The target is a DUF7344 domain-containing protein from Halomicrobium.

Target sequence: MDNNAGDGTPPLGHLDSGTDATGDLPDLDRLFDVFASTVRRQTLCYLFDEPRTTVETLATLLAGQRSTADGPVDPTERDRVAIELRHVHLPELAEATLIEYDSATGDVRLREFPDPVRDLLRFTRRYERATEDGS

Starting binder sequence: SKIEELKKRIEDALDEMEDTLIELPKEGLATLEMFALILAARLLKWKVYEKAEKDPEGAEEILEEVAEALEELAEAFKEVKKELEKAQ

A model of the two together, with the target as the first chain:
Amino acid sequence: MDNNAGDGTPPLGHLDSGTDATGDLPDLDRLFDVFASTVRRQTLCYLFDEPRTTVETLATLLAGQRSTADGPVDPTERDRVAIELRHVHLPELAEATLIEYDSATGDVRLREFPDPVRDLLRFTRRYERATEDGS
Amino acid sequence: SKIEELKKRIEDALDEMEDTLIELPKEGLATLEMFALILAARLLKWKVYEKAEKDPEGAEEILEEVAEALEELAEAFKEVKKELEKAQ
């Protein structure tokens, strides 16, 4: 005996359809997870200025940002960052619908998204740049 | 309009929270918690704006409640910063 007398809308299959209809914003938990990682924040900040790039470019940039030494980026650190990007960070960003990532080519592109996501990126970029100043 | 004034109060409170956070040392645990709170508050703002658009009759009340809550949080941020500066 199943009844439809529950308060409000039941959380079964229809909520999935309703979620699609109201999917203007990514899920809060997913956004929070994305922004919790320094690597993912730095990736998004770069893409905000350069919306098309590659895993190789990102890995070189991020490995260079972690080093205070002048000179060429350490190839071992770049390769380590590239592995993390390919297997962890870029898939997470793509699942959150913030980027398009082609794992076969290494191409990465920032998606267009609504103003709420842009607000978060603007604040995140400001926060990361203040961290770089090292006061 | 009243709605626009309330939205400005919300934006100003969020800006104050961000300004306070930017002035703190980046390696502090309180700083990371405040960063997370600002992210959550920015997302809540957009959900509240969406709700206000769907319910124009209740919009002023909802926006005022959120503005007051964020203004209180911004004041709390300033007090945390003040206490952290005393510890130095």

All structures and effects on binding are computational predictions, not measurements.

## Mutant 1: Ile22Tyr

Ile22Tyr alters a residue in binder helix 1 that rests against target Arg126 and Ala130. In predicted binding, the mutant is inferior to the starting design, which remains the current lead. Its placement on the target is uncertain, but the larger ring may fit poorly where isoleucine sits.

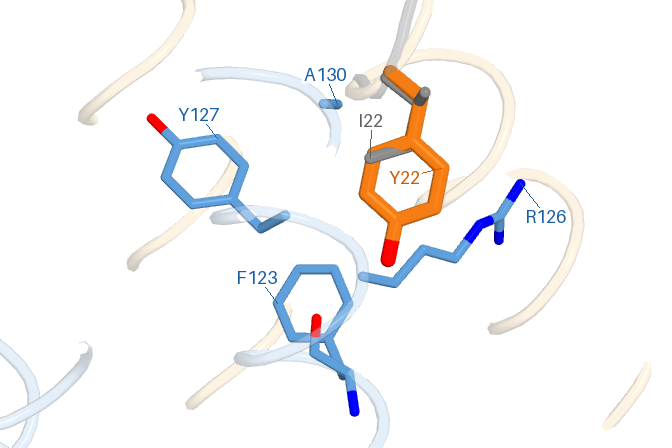
Ile22Tyr superposed on the earlier pose, with the old side chain in gray, the new one in orange, and target Phe123, Arg126, Tyr127 and Ala130 in blue. These views use one predicted model apiece and draw its polar contacts as dashes; the text counts only contacts that most of the models share.

## Mutant 2: Ile38Lys

Binder Ile38, in helix 2, contacts target Phe123. If Ile38Lys is introduced, the predicted result is severely impaired binding. No reliable pose emerges; a likely cause is the cost of burying a charged amine at a nonpolar contact.

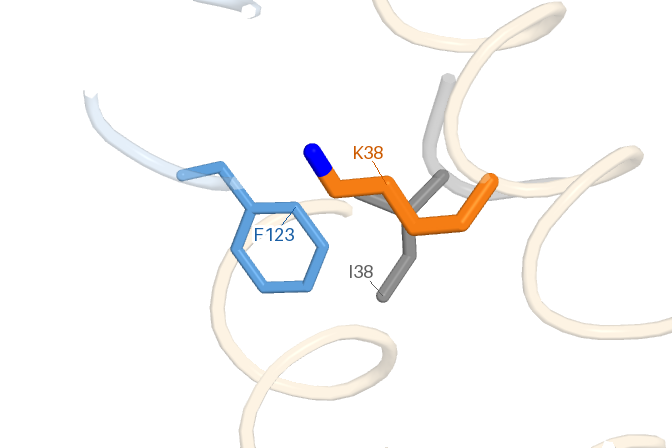
Ile38Lys beside target Phe123.

## Mutant 3: Glu18Asp/Leu39Ala

Both substitutions shorten binder side chains. Glu18, in helix 1, touches target Phe123 and forms a salt bridge with target Arg126, while Leu39, in helix 2, lies against target Phe35 and Phe123. Here Glu18Asp/Leu39Ala lowers predicted binding. The complex cannot be modelled with confidence, and a strained salt bridge, lost hydrophobic packing or both could be responsible.

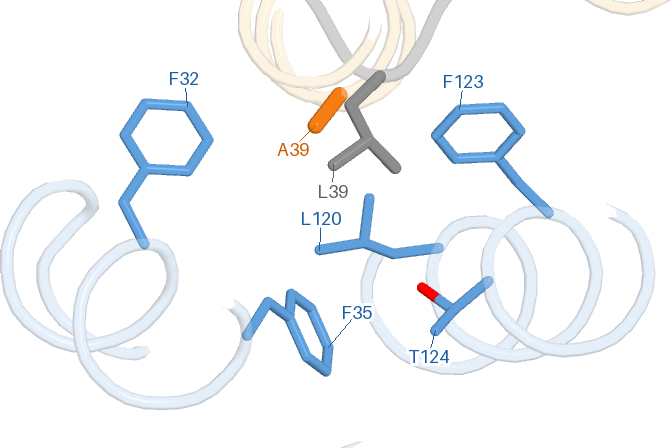
Leu39Ala with target Phe32, Phe35, Leu120, Phe123 and Thr124.

## Mutant 4: Phe35Ile

Binder Phe35, in helix 2, sits among target Arg41, Phe123 and Tyr127. Carrying Phe35Ile, the binder is expected to attach less firmly. The new contacts are unresolved, but a flat ring probably suits these aromatic and guanidinium groups better than a short, branched chain.

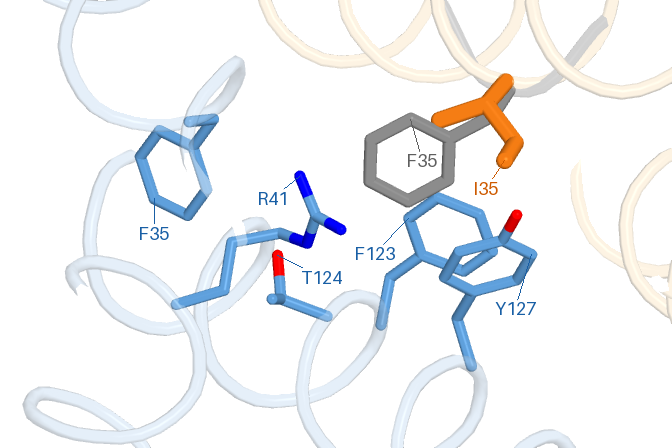
Phe35Ile superposed on the earlier pose, with target Phe35, Arg41, Phe123, Thr124 and Tyr127.

## Mutant 5: Pro25Arg

Binder Pro25, in helix 1, has no persistent contact with the target. In terms of predicted binding, Pro25Arg makes the binder far superior, and this mutant becomes the current lead.

The arginine forms a salt bridge with target Glu128, hydrogen bonds to the backbone and side chain of target Tyr127, and lies along target Tyr127, Ala130 and Thr131. As the pose shifts, binder Ala30, Leu32 and Phe35 reach target Tyr127, Ala36 and Phe35, respectively, while binder Lys26 leaves target Tyr127 and Thr131. The new polar anchor appears to outweigh any repulsion from nearby target Arg41.

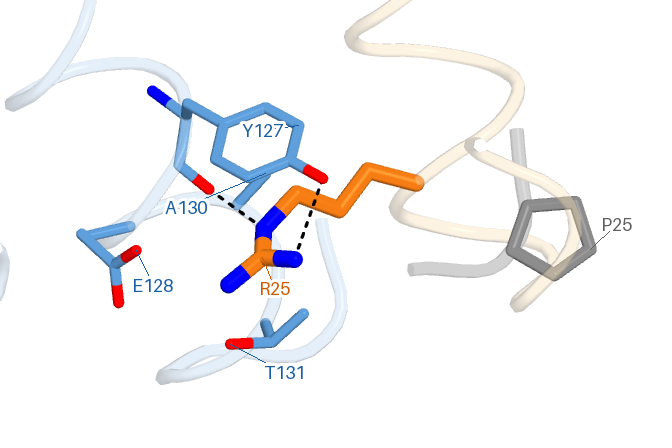
Pro25Arg with target Tyr127, Glu128, Ala130 and Thr131, the previous binder superposed on the new pose.

## Mutant 6: Asp19Gln/Trp46Tyr

Binder Asp19, in helix 1, forms a salt bridge with target Arg126. Binder Trp46, in helix 2, covers target Asp115, Pro116 and Asp119 and hydrogen bonds to the last. With Asp19Gln/Trp46Tyr introduced, the prediction is essentially no change in binding, and the current lead stays. Gln19 has no stable partner and Tyr46 retains only target Pro116, suggesting that the lost contacts contribute little net stability.

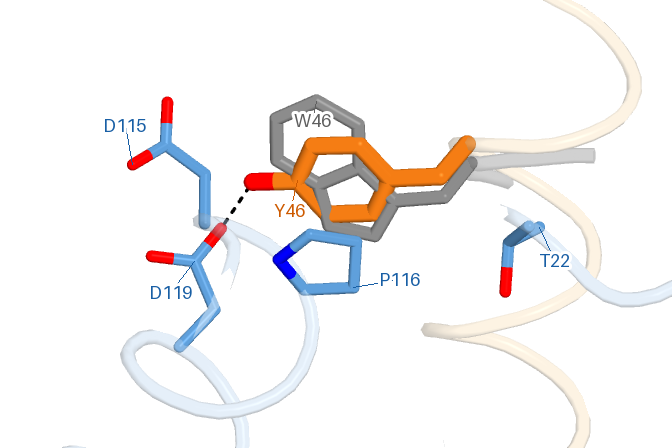
Trp46Tyr with target Thr22, Asp115, Pro116 and Asp119.

## Mutant 7: Phe35Tyr/Arg42His

In binder helix 2, Phe35 contacts target Phe35, Arg41, Phe123 and Tyr127, and Arg42 touches target Leu120. Here Phe35Tyr/Arg42His keeps predicted binding about steady and is not adopted. Tyr35 preserves the ring's contacts and adds a hydrogen bond to target Thr124, while His42 meets target Asp119 and Leu120. The added bond may only repay the cost of stripping water from the hydroxyl.

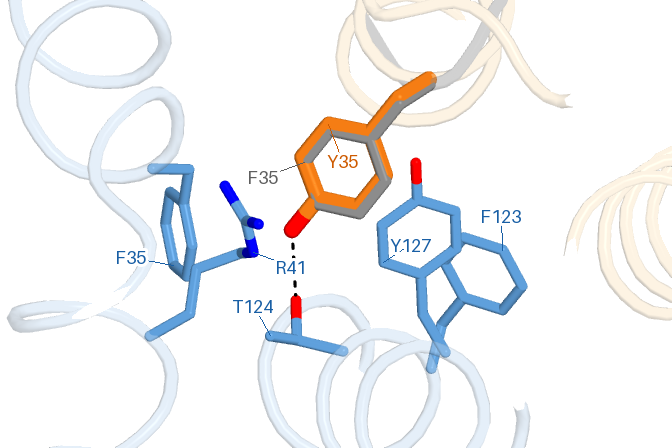
Phe35Tyr with target Phe35, Arg41, Phe123, Thr124 and Tyr127, the previous binder superposed on the new pose.

## Mutant 8: Leu32Ile

Binder Leu32, in helix 2, rests on target Ala36. Carrying Leu32Ile, the binder is predicted to attach about as firmly, and leucine is retained. Isoleucine only grazes target Phe35, Ala36 and Arg41, while binder Ala40 gains contact with target Phe32. Exact shape seems to matter little at this position.

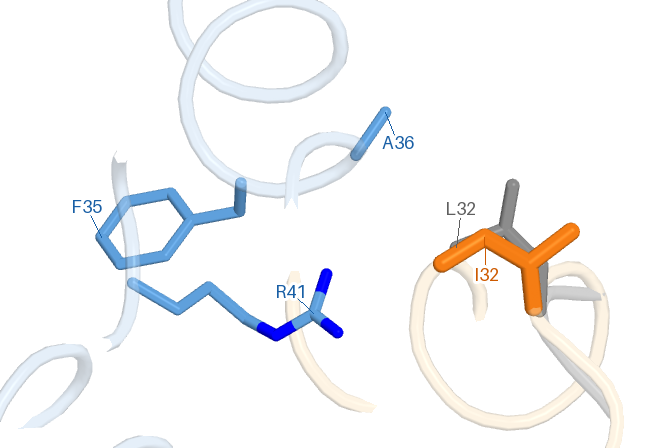
Leu32Ile near target Phe35, Ala36 and Arg41.

## Mutant 9: Arg25Met

Arg25Met removes the binder guanidinium that pairs with target Glu128 and hydrogen bonds to target Tyr127. In modelled binding, the mutant is far inferior to the current lead. Methionine still lies along target Tyr127, Ala130 and Thr131 but makes none of the polar bonds. Binder Ile22 and Ala30 also lose target Tyr127, and binder Leu32 loses target Ala36. Arginine's advantage therefore seems to come from its charged, hydrogen-bonding tip more than from its length.

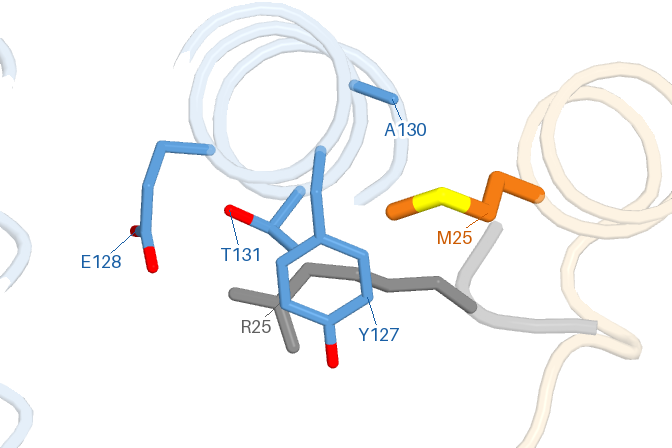
Arg25Met with target Tyr127, Glu128, Ala130 and Thr131.

## Mutant 10: Ile38Val/Leu43Val

In binder helix 2, Ile38 contacts target Phe123, and Leu43 contacts target Leu28 and Leu120. If Ile38Val/Leu43Val is introduced, the computed verdict is improved binding, and both substitutions join Pro25Arg in the current lead.

The valines keep the same partners in a shifted pose. Binder Arg25 loses its hydrogen bond to the side chain of target Tyr127, and binder Arg42 draws away from target Leu120. These contacts do not explain the gain. Smaller side chains may let the helix settle better, but neither substitution can be credited alone.

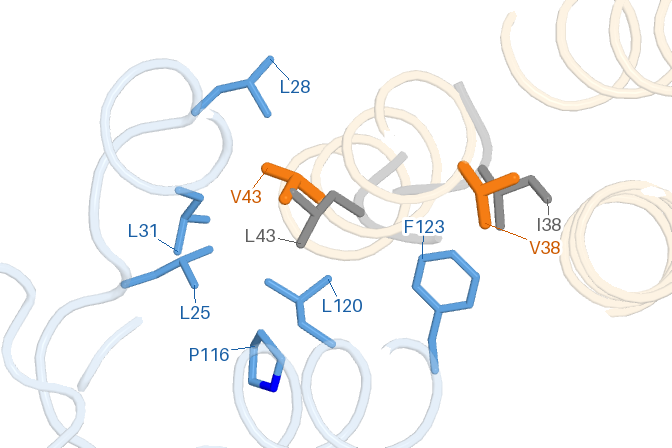
Ile38Val/Leu43Val with target Leu25, Leu28, Leu31, Pro116, Leu120 and Phe123.

## Mutant 11: Leu39Tyr/Arg42Val

Binder Leu39 nestles among target Leu31, Phe35, Leu120 and Phe123, whereas binder Arg42 now only brushes target Asp119, Leu120 and Phe123. Here Leu39Tyr/Arg42Val sharply lowers predicted binding.

Tyr39 contacts target Phe32, Phe35, Leu120 and Phe123 and hydrogen bonds to target Thr124, and Val42 touches target Leu120. However, the pose moves, separating binder Phe35 from target Thr124 and binder Val43 from target Leu120. A bulky phenol may disturb this hydrophobic cluster, although its effect is not isolated from that of Arg42Val.

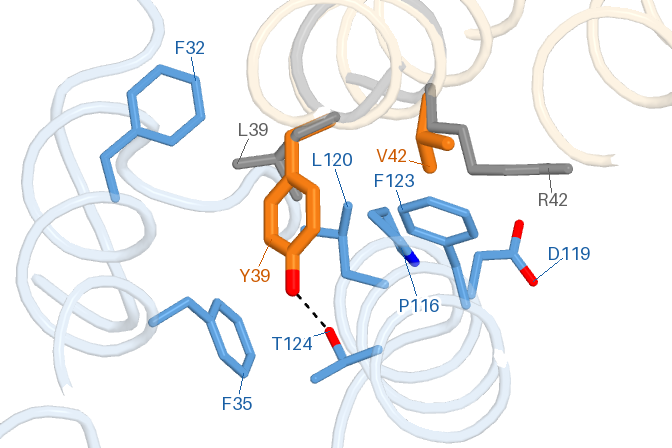
Leu39Tyr/Arg42Val with target Phe32, Phe35, Pro116, Asp119, Leu120, Phe123 and Thr124, the previous binder superposed on the new pose.

## Mutant 12: Lys26Glu

Lys26Glu reverses the charge of a residue in binder helix 1 that touches target Ala130 and Ser135. The mutant is expected to attach with roughly equal firmness and is not carried forward. Glutamate keeps only the contact with target Ala130, so charge appears unimportant at this edge of the interface.

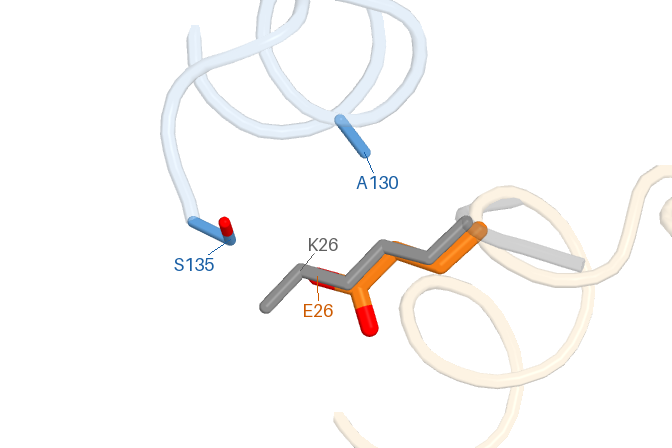
Lys26Glu near target Ala130 and Ser135.

## Mutant 13: Leu39Lys

Leu39Lys replaces the binder leucine surrounded by target Leu31, Phe35, Leu120 and Phe123. For predicted binding, this makes the binder far inferior to the current lead. No dependable pose is obtained. Lysine would presumably have to shed its water among these nonpolar residues without a counter-charge to compensate.

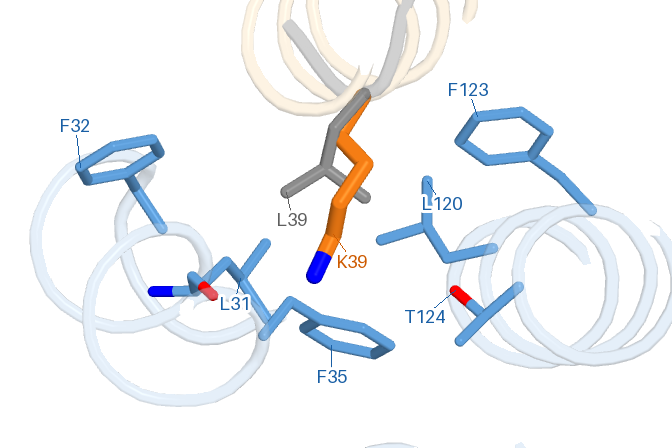
Leu39Lys superposed on the earlier pose, with target Leu31, Phe32, Phe35, Leu120, Phe123 and Thr124.

## Mutant 14: Ala36Phe

Binder Ala36, in helix 2, touches only target Phe32. When Ala36Phe is introduced, binding is predicted to improve, and the substitution enters the current lead. The ring spans target Phe32, Phe35 and Ala36. The pose also adjusts, bringing binder Glu50 against target Thr22 and taking binder Arg25 away from the like charge of target Arg41. A larger hydrophobic side chain may help either by covering more surface or by reseating the binder.

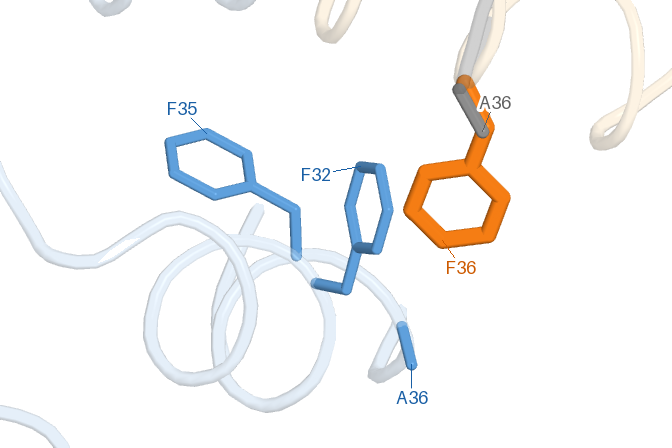
Ala36Phe with target Phe32, Phe35 and Ala36.

## Mutant 15: Thr31Ser

Binder Thr31 lies in a loop and makes only glancing contact with target Tyr127. Here Thr31Ser leaves computed binding about level, so threonine stays. Serine skims the same residue, suggesting that the methyl group does little. Binder Glu50 loses target Thr22 without evident cost.

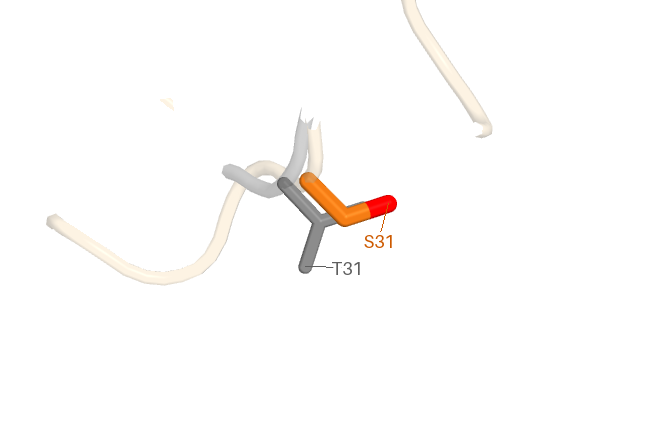
Thr31Ser, with no target residue near enough to be drawn.

## Mutant 16: Glu50Lys/Lys54Glu

These substitutions swap charges along binder helix 2, where Glu50 touches target Thr22 and Lys54 has no lasting target contact. Carrying Glu50Lys/Lys54Glu, the binder is predicted to hold on about as firmly, and the current lead is unchanged. Neither new residue steadily engages the target, so both positions probably lie outside the working interface.

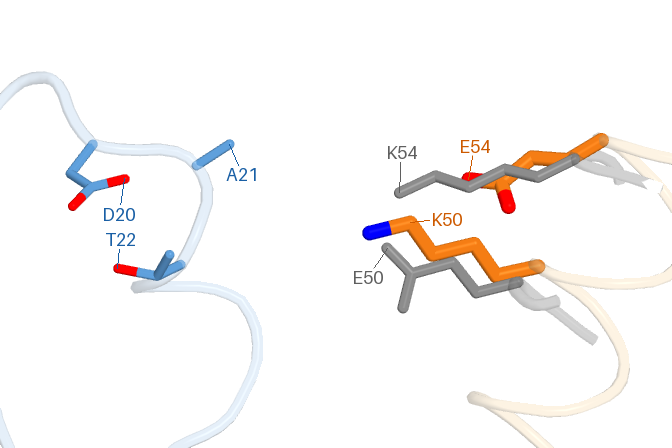
Glu50Lys/Lys54Glu with target Asp20, Ala21 and Thr22.

## Mutant 17: Arg42Ile

In the current lead, Arg42 forms a salt bridge with target Asp119 but also lies near the positive charge of target Arg122. In terms of predicted binding, Arg42Ile is on par with the current lead and is not adopted. Isoleucine instead lies against target Leu120 and Phe123. Nonpolar contact and relief from repulsion may balance the lost salt bridge.

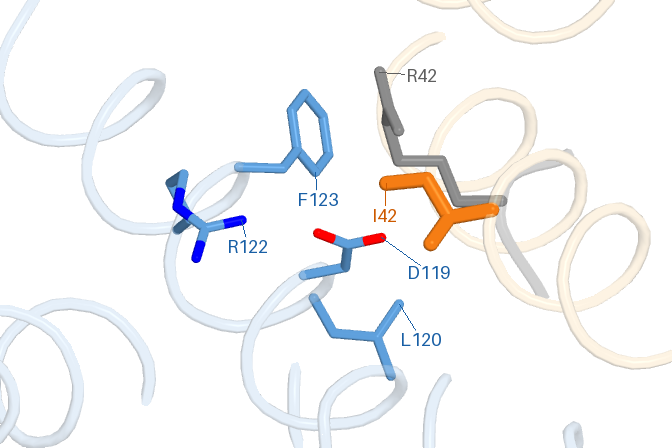
Arg42Ile with target Asp119, Leu120, Arg122 and Phe123.

## Mutant 18: Asp19Gln/Phe36Ile

Binder Asp19 pairs with target Arg126, and binder Phe36 covers target Phe32, Phe35 and Ala36. If Asp19Gln/Phe36Ile is introduced, no appreciable change in binding is predicted, and the current lead stands. Gln19 hydrogen bonds to target Arg126, Ile36 scarcely reaches target Phe32, and binder Arg42 gains target Phe123. The contacts do not clearly explain why losing the ring costs so little, but position 36 apparently need not be aromatic, at least alongside Gln19.

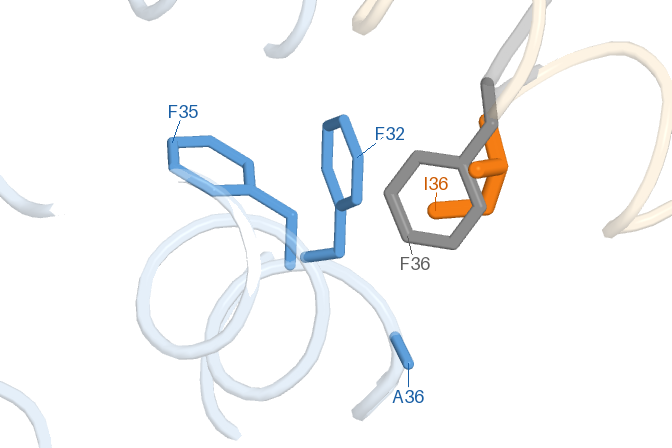
Phe36Ile with target Phe32, Phe35 and Ala36.

## Final design and interface preferences

The best design overall is mutant 14, which carries Pro25Arg/Ala36Phe/Ile38Val/Leu43Val and is predicted to bind far better than the starting design.

Final binder sequence: SKIEELKKRIEDALDEMEDTLIELRKEGLATLEMFFLVLAARVLKWKVYEKAEKDPEGAEEILEEVAEALEELAEAFKEVKKELEKAQ

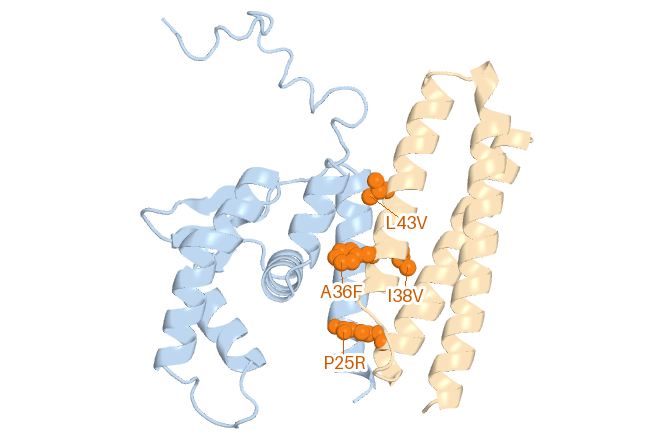
The final complex, with the target in pale blue, the binder in pale orange and side chains that differ from the start as orange spheres.

The predictions favor a binder whose helix 2 presents a hydrophobic face to target Leu28, Phe32, Phe35, Leu120, Phe123 and Tyr127. On that face, they favor an aromatic ring at position 35, leucine at 39, a hydrophobic residue larger than alanine at 36, and valines at 38 and 43, which were tested only as a pair. In helix 1, the clearest preference is for arginine at 25, anchored to target Tyr127 and Glu128. Binder Ile22 and Glu18 are best retained beside target Arg126, although the evidence for Glu18 comes from a double mutant.

Binder positions 19, 26, 31, 32, 46, 50 and 54 tolerate the substitutions tried, and position 42 accepts histidine or isoleucine. The predictions disfavor lysine at 38 or 39, tyrosine at 22, isoleucine at 35 and loss of the guanidinium at 25. Shrinking or enlarging Leu39 also appears unfavorable, though each change was accompanied by another substitution.